Q: The target is a response regulator from an unclassified Devosia.

Target sequence: MMIPENCGVLVVEDEPLVALMIEDMLRDMGGAQIHVAHDQDSARASLEQHAPRLAVMDFNLGQNDSMSLVDACRGRGIAVIIASGYSADDLPLEVRTLPLLPKPFSFEQMSDAIAAALFGSGSA

Starting nanobody, numbered sequentially: QVQLQESGGGLVQPGGSLRLSCIASGRTSSIFLMGWFRQVPGKERTFVSGINVDSGYTYYVNSVKGRFTISRDRAKNTVYLQMNSLKPEDTAVYYCAAKDEDTWRRYWGQGTQVTVSS

Predicted complex (target, then binder):
């Protein structure tokens, strides 16, 4: 199983069917502690309550404080994957070094992003 | 290219039950996510429940957990929402939604009215 059983995962996604799909993918990869947040306020509350080790975060929410949430995760040592409907060129430079999931993404793309985020494989 | 048709709505007393159906037709081979939303006049549609029709994985909003059950019949391209212990606040137009696996295009049905009133 790619995701350790004790590795908490936070999913930040405002579209419920996409959030369901992501949670389903993560469970297939061994995720047992998955928490879904549909906005940044509930995402921040989840950071405090559950202390996840991985976050899958939709960047296309159009919210001005999305960088604040990314910064909060990185300050806690949480590995971050950015999901986006656009290419890396449309993202702030500060997040372009993070694993990117271009929407629509497959199970294999999620698997690759998780490997990069959790294990730091720069050439995988 | 995908059509969704809801049925099963109606008028029911508080505490009653209804079973909604949503039949998908057209190019359904790539449809993998289906679910139910509901809308009260003057408000936005809100999510109720969803299912991955391939894996069977389900999700419910807290206000319906324990009362509503989503299920699928893959052979009939149909999902169901069994609604038990209905309350007046469940009154809404219920819409079926589906997403394409390859493009994530979302499809909507036309809606079915559920009214819970004594």
């Amino acid at each position: 199983m790619m995701i350790p059983e004790n590795c908490g995962v936070l999913v930040v996604e405002d579209e419920p069917l996409v959030a369901l799909m992501i949670e389903d993918m993560l469970r297939d990869m061994g995720g047992a502690q998955i928490h879904v947040a549909h906005d940044q306020d509930s995402a921040r509350a989840s950071l405090e309550q559950h202390a996840p080790r991985l976050a899958v975060m939709d960047f296309n929410l159009g919210q001005n404080d999305s960088m604040s949430l990314v910064d909060a995760c990185r300050g806690r040592g949480i590995a971050v994957i950015i999901a986006s409907g656009y290419s890396a060129d449309d993202l702030p430079l500060e997040v372009r070094t993070l694993p990117l999931l271009p929407k629509p993404f497959s199970f294999e793309q999620m698997s690759d992003a998780i490997a990069a985020a959790l294990f730091g494989s720069g050439s995988a | 290219q995908v059509q969704l048709q809801e049925s099963g709505g109606g008028l029911v007393q508080p505490g009653g039950s209804l079973r909604l159906s949503c039949i998908a037709s057209g190019r359904t081979s790539s449809i993998f996510l289906m679910g139910w939303f509901r809308q009260v006049p003057g408000k936005e549609r809100t999510f109720v429940s969803g299912i991955n029709v391939d894996s069977g994985y389900t999700y419910y909003v807290n206000s319906v957990k324990g009362r509503f059950t989503i299920s699928r019949d893959r052979a009939k391209n149909t999902v169901y929402l069994q609604m038990n212990s209905l309350k007046p606040e469940d009154t809404a137009v219920y819409y079926c939604a589906a997403k394409d696996e390859d493009t994530w295009r979302r499809y909507w049905g036309q809606g079915t009215q559920v009214t819970v009133s004594s």

A: All structures and binding effects here are computed predictions, not laboratory measurements.

Q: What does W104->Y do in the binder's CDR3?

A: It brings a large predicted loss. The tryptophan lies against target V18, M21, K103, P104 and F105, whereas the tyrosine design cannot be placed reliably. A smaller, more polar ring may cover this patch poorly.

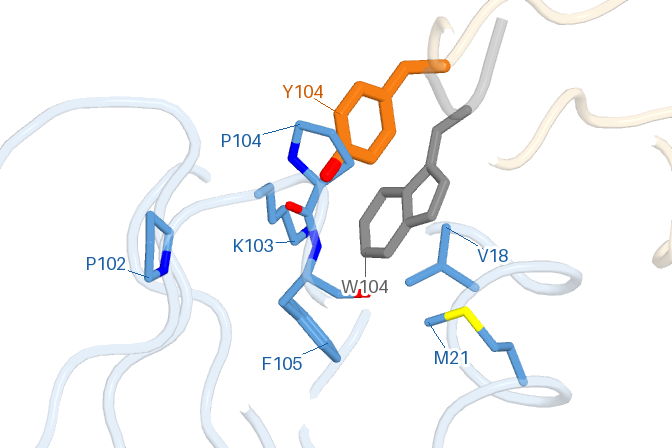
W104->Y is overlaid on the earlier pose near target V18, M21 and P102 to F105, with the old side chain gray, the new orange and the target blue. Throughout, dashed lines are the polar contacts of just the one model drawn; a bond that most other predictions lack is treated as absent in the text.

Q: And K99->G, also in CDR3?

A: Predicted binding is essentially unchanged, so the baseline stays. The lysine pairs with target E15 and touches L17 and V18, while glycine only grazes L17 and M21. The binder resettles, bringing its L33 against target L20 and D24 and its F37 against target P16, which may compensate.

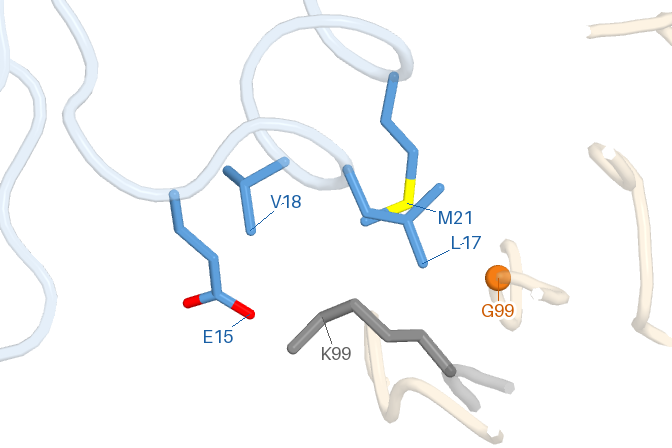
K99->G is shown with target E15, L17, V18 and M21.

Q: What about R106->K in the same loop?

A: A predicted gain makes this the new baseline. Both side chains form a salt bridge with target E15, so the contacts do not explain the difference.

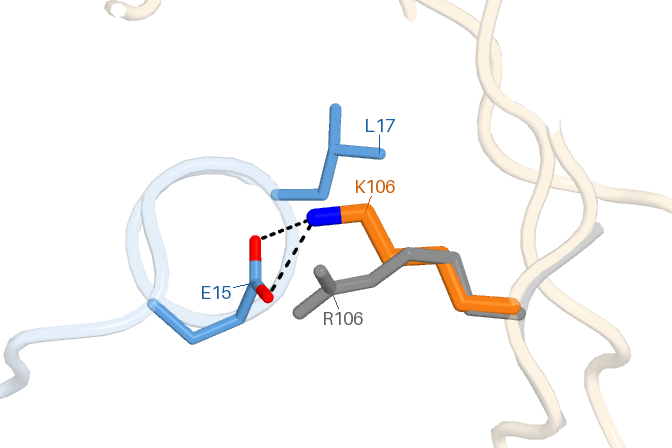
R106->K appears beside target E15 and L17.

Q: How does W104->F fare?

A: The predicted loss is large. No dependable placement replaces tryptophan's contacts with the target's V18, M21 and K103 to F105. Phenylalanine lacks tyrosine's hydroxyl yet also falls short, suggesting that the indole itself matters.

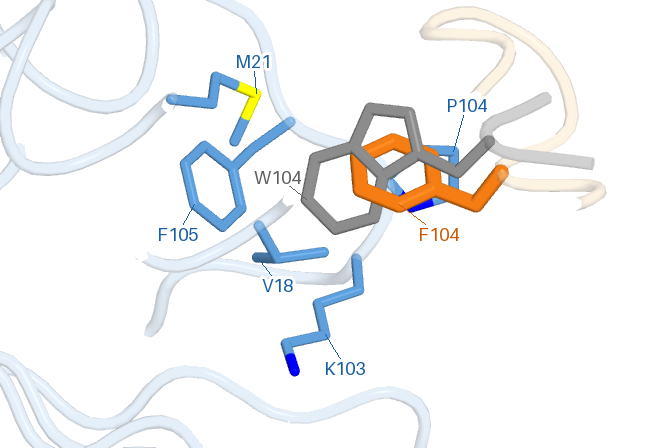
W104->F is overlaid on the earlier pose with target V18, M21 and K103 to F105.

Q: What follows from L33->I in CDR1?

A: A predicted loss. Isoleucine keeps leucine's contacts with target L17 and M21 and adds L20, but binder F32 leaves target M21 and binder Y57 loses contact with target D24. Branching near the backbone may unsettle the neighboring packing.

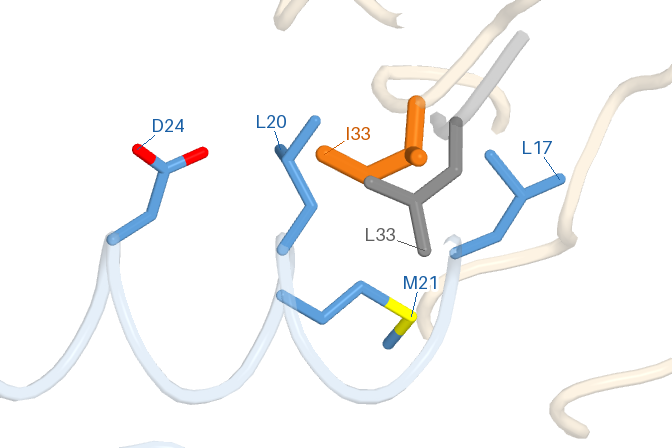
L33->I is drawn with target L17, L20, M21 and D24.

Q: And K106->L?

A: That gives a large predicted loss. Leucine cannot form the salt bridge and merely brushes target E15 and L17. The binder moves, its K99 leaving target L17 and V18 and its W104 leaving target F105. Positive charge near E15 probably helps position this loop.

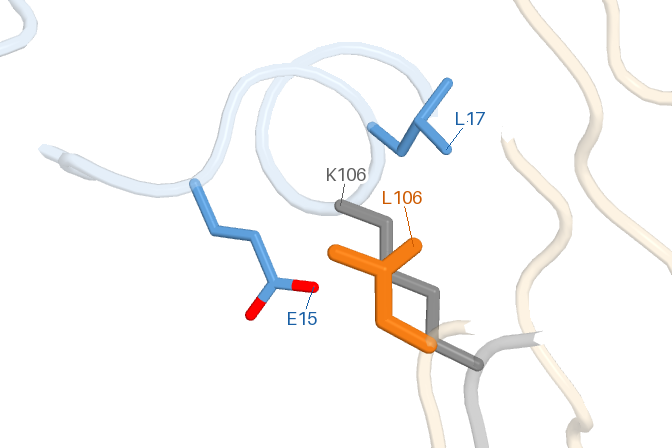
K106->L sits beside target E15 and L17.

Q: What does L33->A do?

A: The design suffers a large predicted loss. Alanine still touches target L17 but no longer reaches M21, and binder Y59 and K99 lose target L20 and V18, respectively. A methyl group seems too small for this hydrophobic surface.

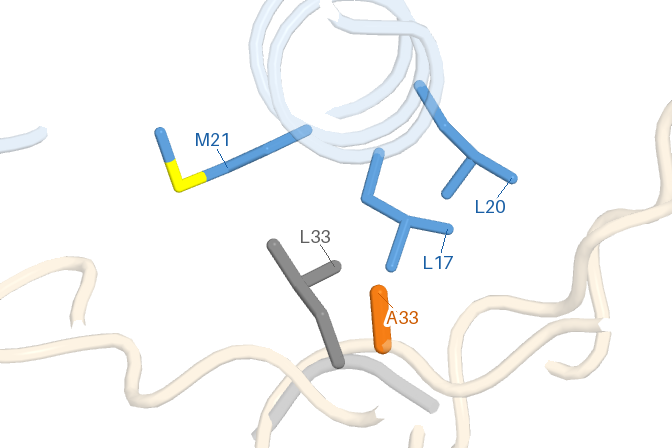
L33->A is shown with target L17, L20 and M21.

Q: What about W104->Y now that the baseline has K106?

A: Again the predicted loss is large. Tryptophan's broad contact around target M21 and P104 gives way to an uncertain placement, so K106 does not rescue the change.

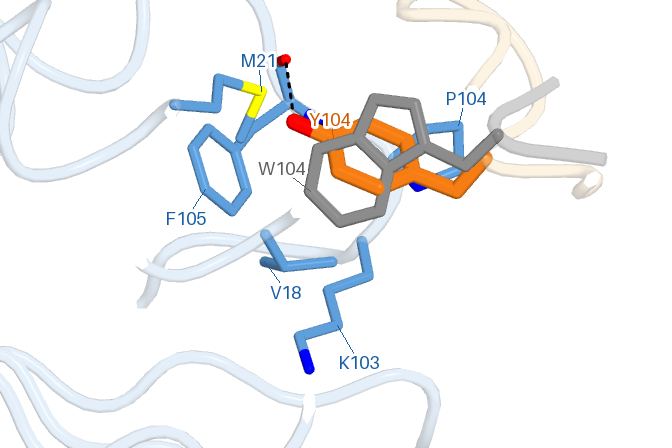
W104->Y appears with target V18, M21 and K103 to F105.

Q: How does F32->I in CDR1 turn out?

A: It is a large predicted loss. Phenylalanine rests on target M21, while isoleucine makes no lasting target contact, and binder Y59 loses target L20. An aromatic ring may support the loop's fit better than a branched chain.

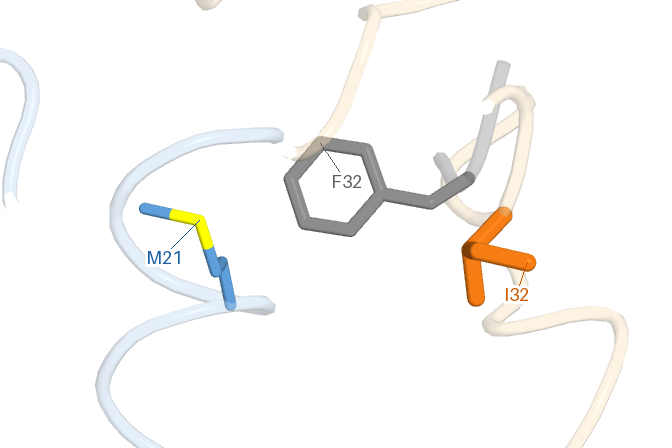
F32->I is drawn with target M21.

Q: What happens with Y57->G in CDR2 together with K106->F?

A: Together they cause a large predicted loss. Tyrosine's contacts with target L20, E23, D24 and R27 disappear, including hydrogen bonds to E23 and R27, as does lysine's bridge to target E15. The binder docks differently, with G57 skimming target M1 and F106 against target F119. Neither change can be blamed separately.

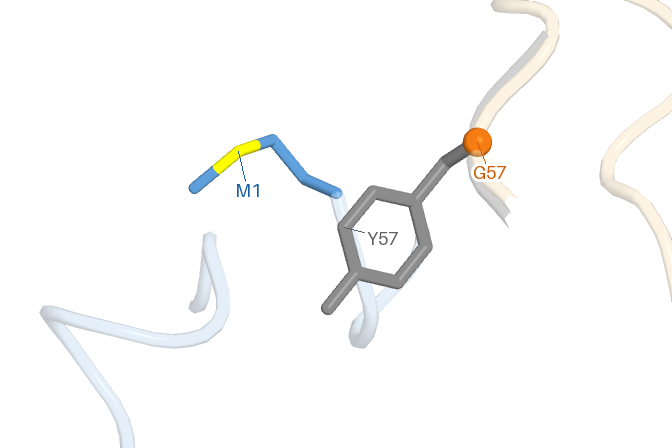
Y57->G is shown near target M1, with the old binder overlaid on the new pose.

Q: And F32->Y with K99->I?

A: The pair yields a predicted gain, and both enter the baseline. K99 here touches target L17 and V18 without bridging to E15; isoleucine keeps those contacts and adds M21, plausibly suiting this nonpolar patch. Binder Y32 lacks phenylalanine's steady hold on target M21, so that contact seems dispensable. The binder resettles much as with G99, its L33 reaching target L20 and D24 and its F37 reaching target P16. This design cannot divide the credit.

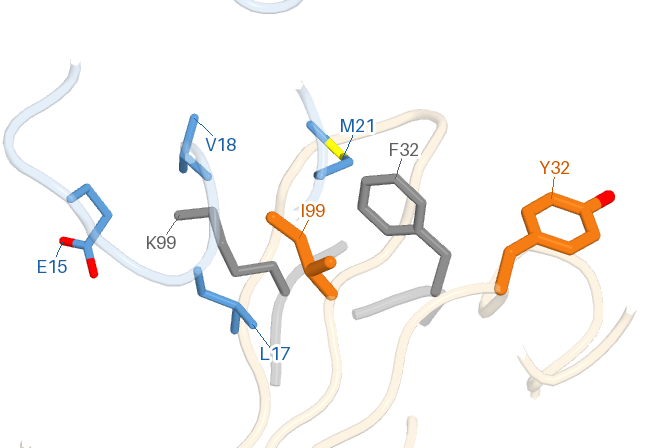
K99->I and F32->Y appear with target E15, L17, V18 and M21.

Q: What about N52->H in CDR2 with W104->Y?

A: The outcome is a large predicted loss. The baseline has asparagine hydrogen bonded to target D24 and tryptophan on its usual patch, but this design has no trustworthy placement. Since W104->Y is damaging alone, it says little about histidine.

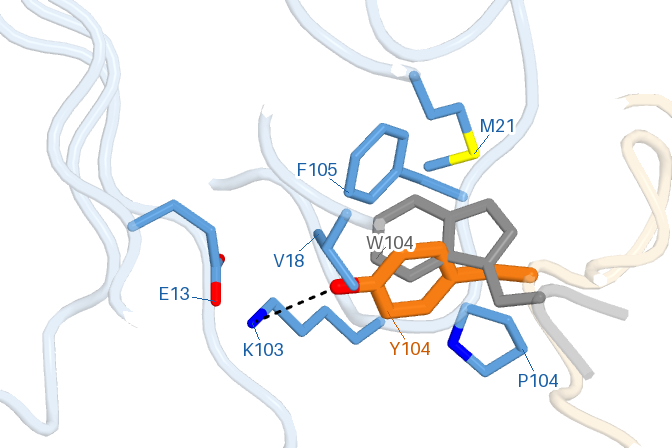
W104->Y is drawn with target E13, V18, M21 and K103 to F105.

Q: What does Y57->R do?

A: It delivers a predicted gain and joins the baseline. In the preceding design, tyrosine touches and hydrogen bonds to target R27. Arginine still lies along R27, but forms salt bridges with target D24 and D28 and a hydrogen bond to the D24 backbone. A long, positive side chain likely suits this acidic stretch of helix. Binder Y32 also now meets target M21 and hydrogen bonds to D24.

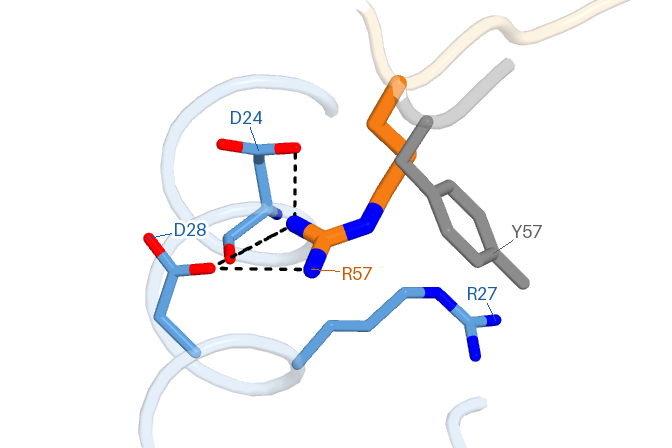
Y57->R is shown with target D24, R27 and D28.

Q: How does L33->V compare?

A: It comes out as a predicted loss. Valine retains target L20 and M21 and adds L17, but binder Y32 loses target M21 and D24. As with isoleucine, branching near the backbone may displace the ring next door.

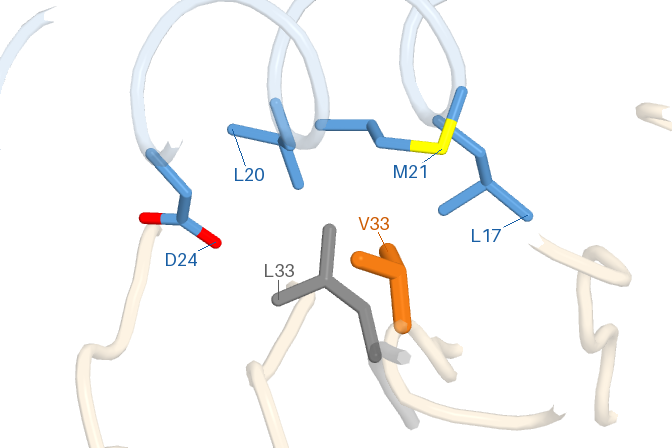
L33->V appears with target L17, L20, M21 and D24.

Q: And N52->Q?

A: A large loss is predicted. Asparagine nestles against target D24 and hydrogen bonds to it, while the glutamine design finds no reliable position. The amide is the same, so the extra length may be the problem.

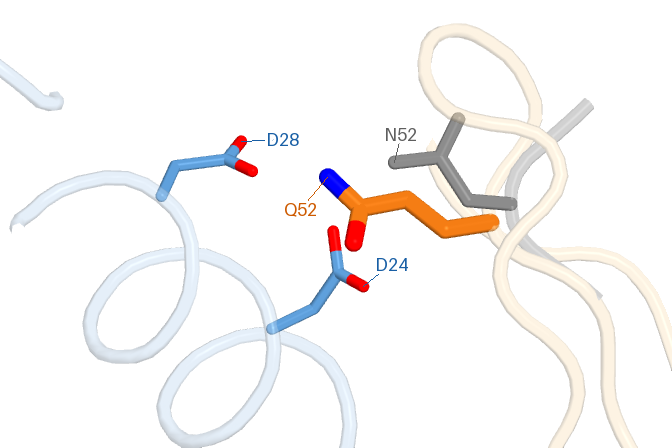
N52->Q is overlaid on the earlier pose near target D24 and D28.

Q: What comes of Y32->V with I99->F?

A: A predicted loss results. Valine keeps target M21 but gives up tyrosine's contact and hydrogen bond with D24. Phenylalanine touches target L17, V18 and M21, as isoleucine does, yet binder W104 loses target M21 and binder R57 loses its bond to the target's D24 backbone. Either change could be responsible.

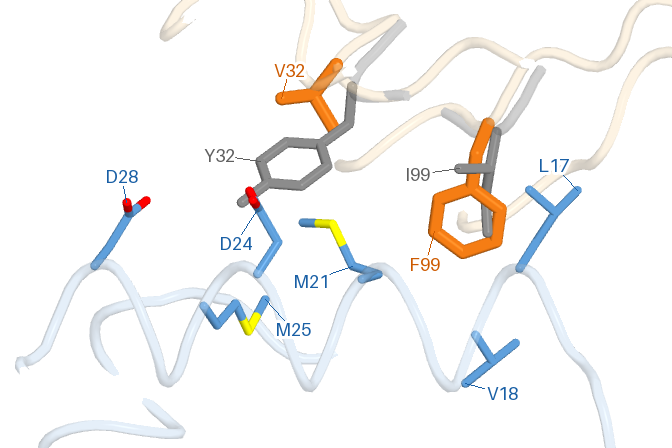
I99->F and Y32->V are drawn with target L17, V18, M21, D24, M25 and D28.

Q: What does I99->K do?

A: It produces a large predicted loss. Lysine forms a salt bridge with target E15 and keeps L17 and M21, but loses V18, and binder Y32 lets go of target M21 and D24. This isolates isoleucine's value in the current baseline, where hydrophobic fit apparently outweighs the charge pair.

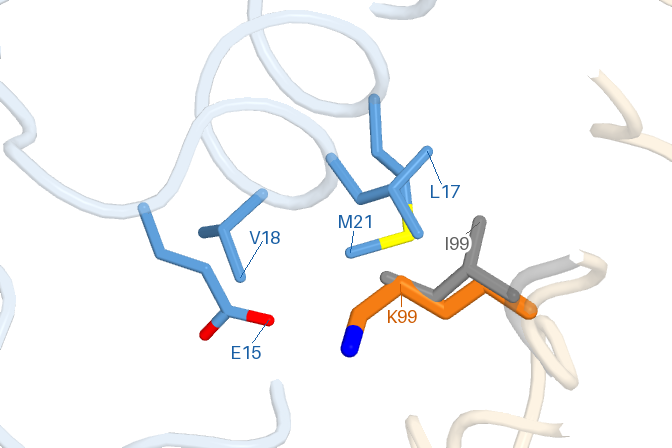
I99->K is shown with target E15, L17, V18 and M21.

Q: And E101->Q with D102->N in CDR3?

A: The prediction hardly moves, and the baseline stands. Before and after, binder position 101 only skims target M21 and position 102 only skims target P104, so these charges probably matter little.

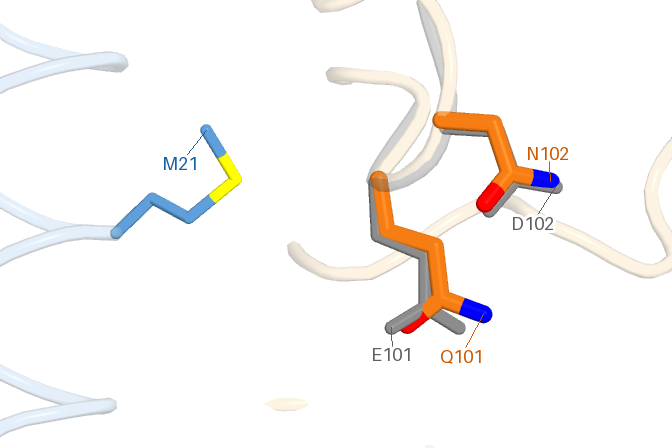
E101->Q and D102->N appear with target M21.

Q: Which design is best overall?

A: The one carrying F32->Y, Y57->R, K99->I and R106->K, a large predicted gain over the start, with a confidently modelled interface.

Its sequence: QVQLQESGGGLVQPGGSLRLSCIASGRTSSIYLMGWFRQVPGKERTFVSGINVDSGRTYYVNSVKGRFTISRDRAKNTVYLQMNSLKPEDTAVYYCAAIDEDTWRKYWGQGTQVTVSS

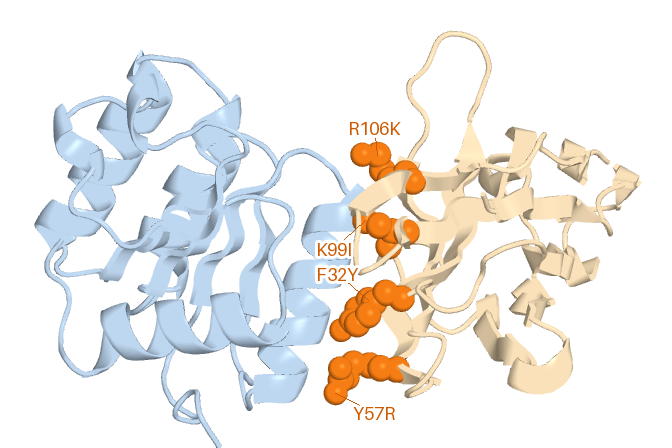
The final complex shows the target in pale blue, the binder in pale orange and the side chains that differ from the start as orange spheres.

Q: What does this target want from a binder?

A: The predictions favor hydrophobic cover for the target's P16 to M21 stretch. Binder W104 spans target V18, M21 and K103 to F105, with I99 against target L17, V18 and M21, and L33 against target L20 and M21. Framework F37 and F47 add untested contacts.

Further along the helix, they favor polar partners. Target D24 takes hydrogen bonds from binder Y32, Y59 and the short amide of N52, while binder R57 pairs with target D24 and D28. Lysine is preferred at binder position 106, although in the final model it rests against target L17 without its earlier E15 bridge.

They argue against smaller rings at binder position 104, alanine, valine or isoleucine at 33, isoleucine at 32, glutamine at 52, leucine at 106, and a return to lysine at 99. An added contact or salt bridge is no sure predicted gain when neighboring residues lose theirs.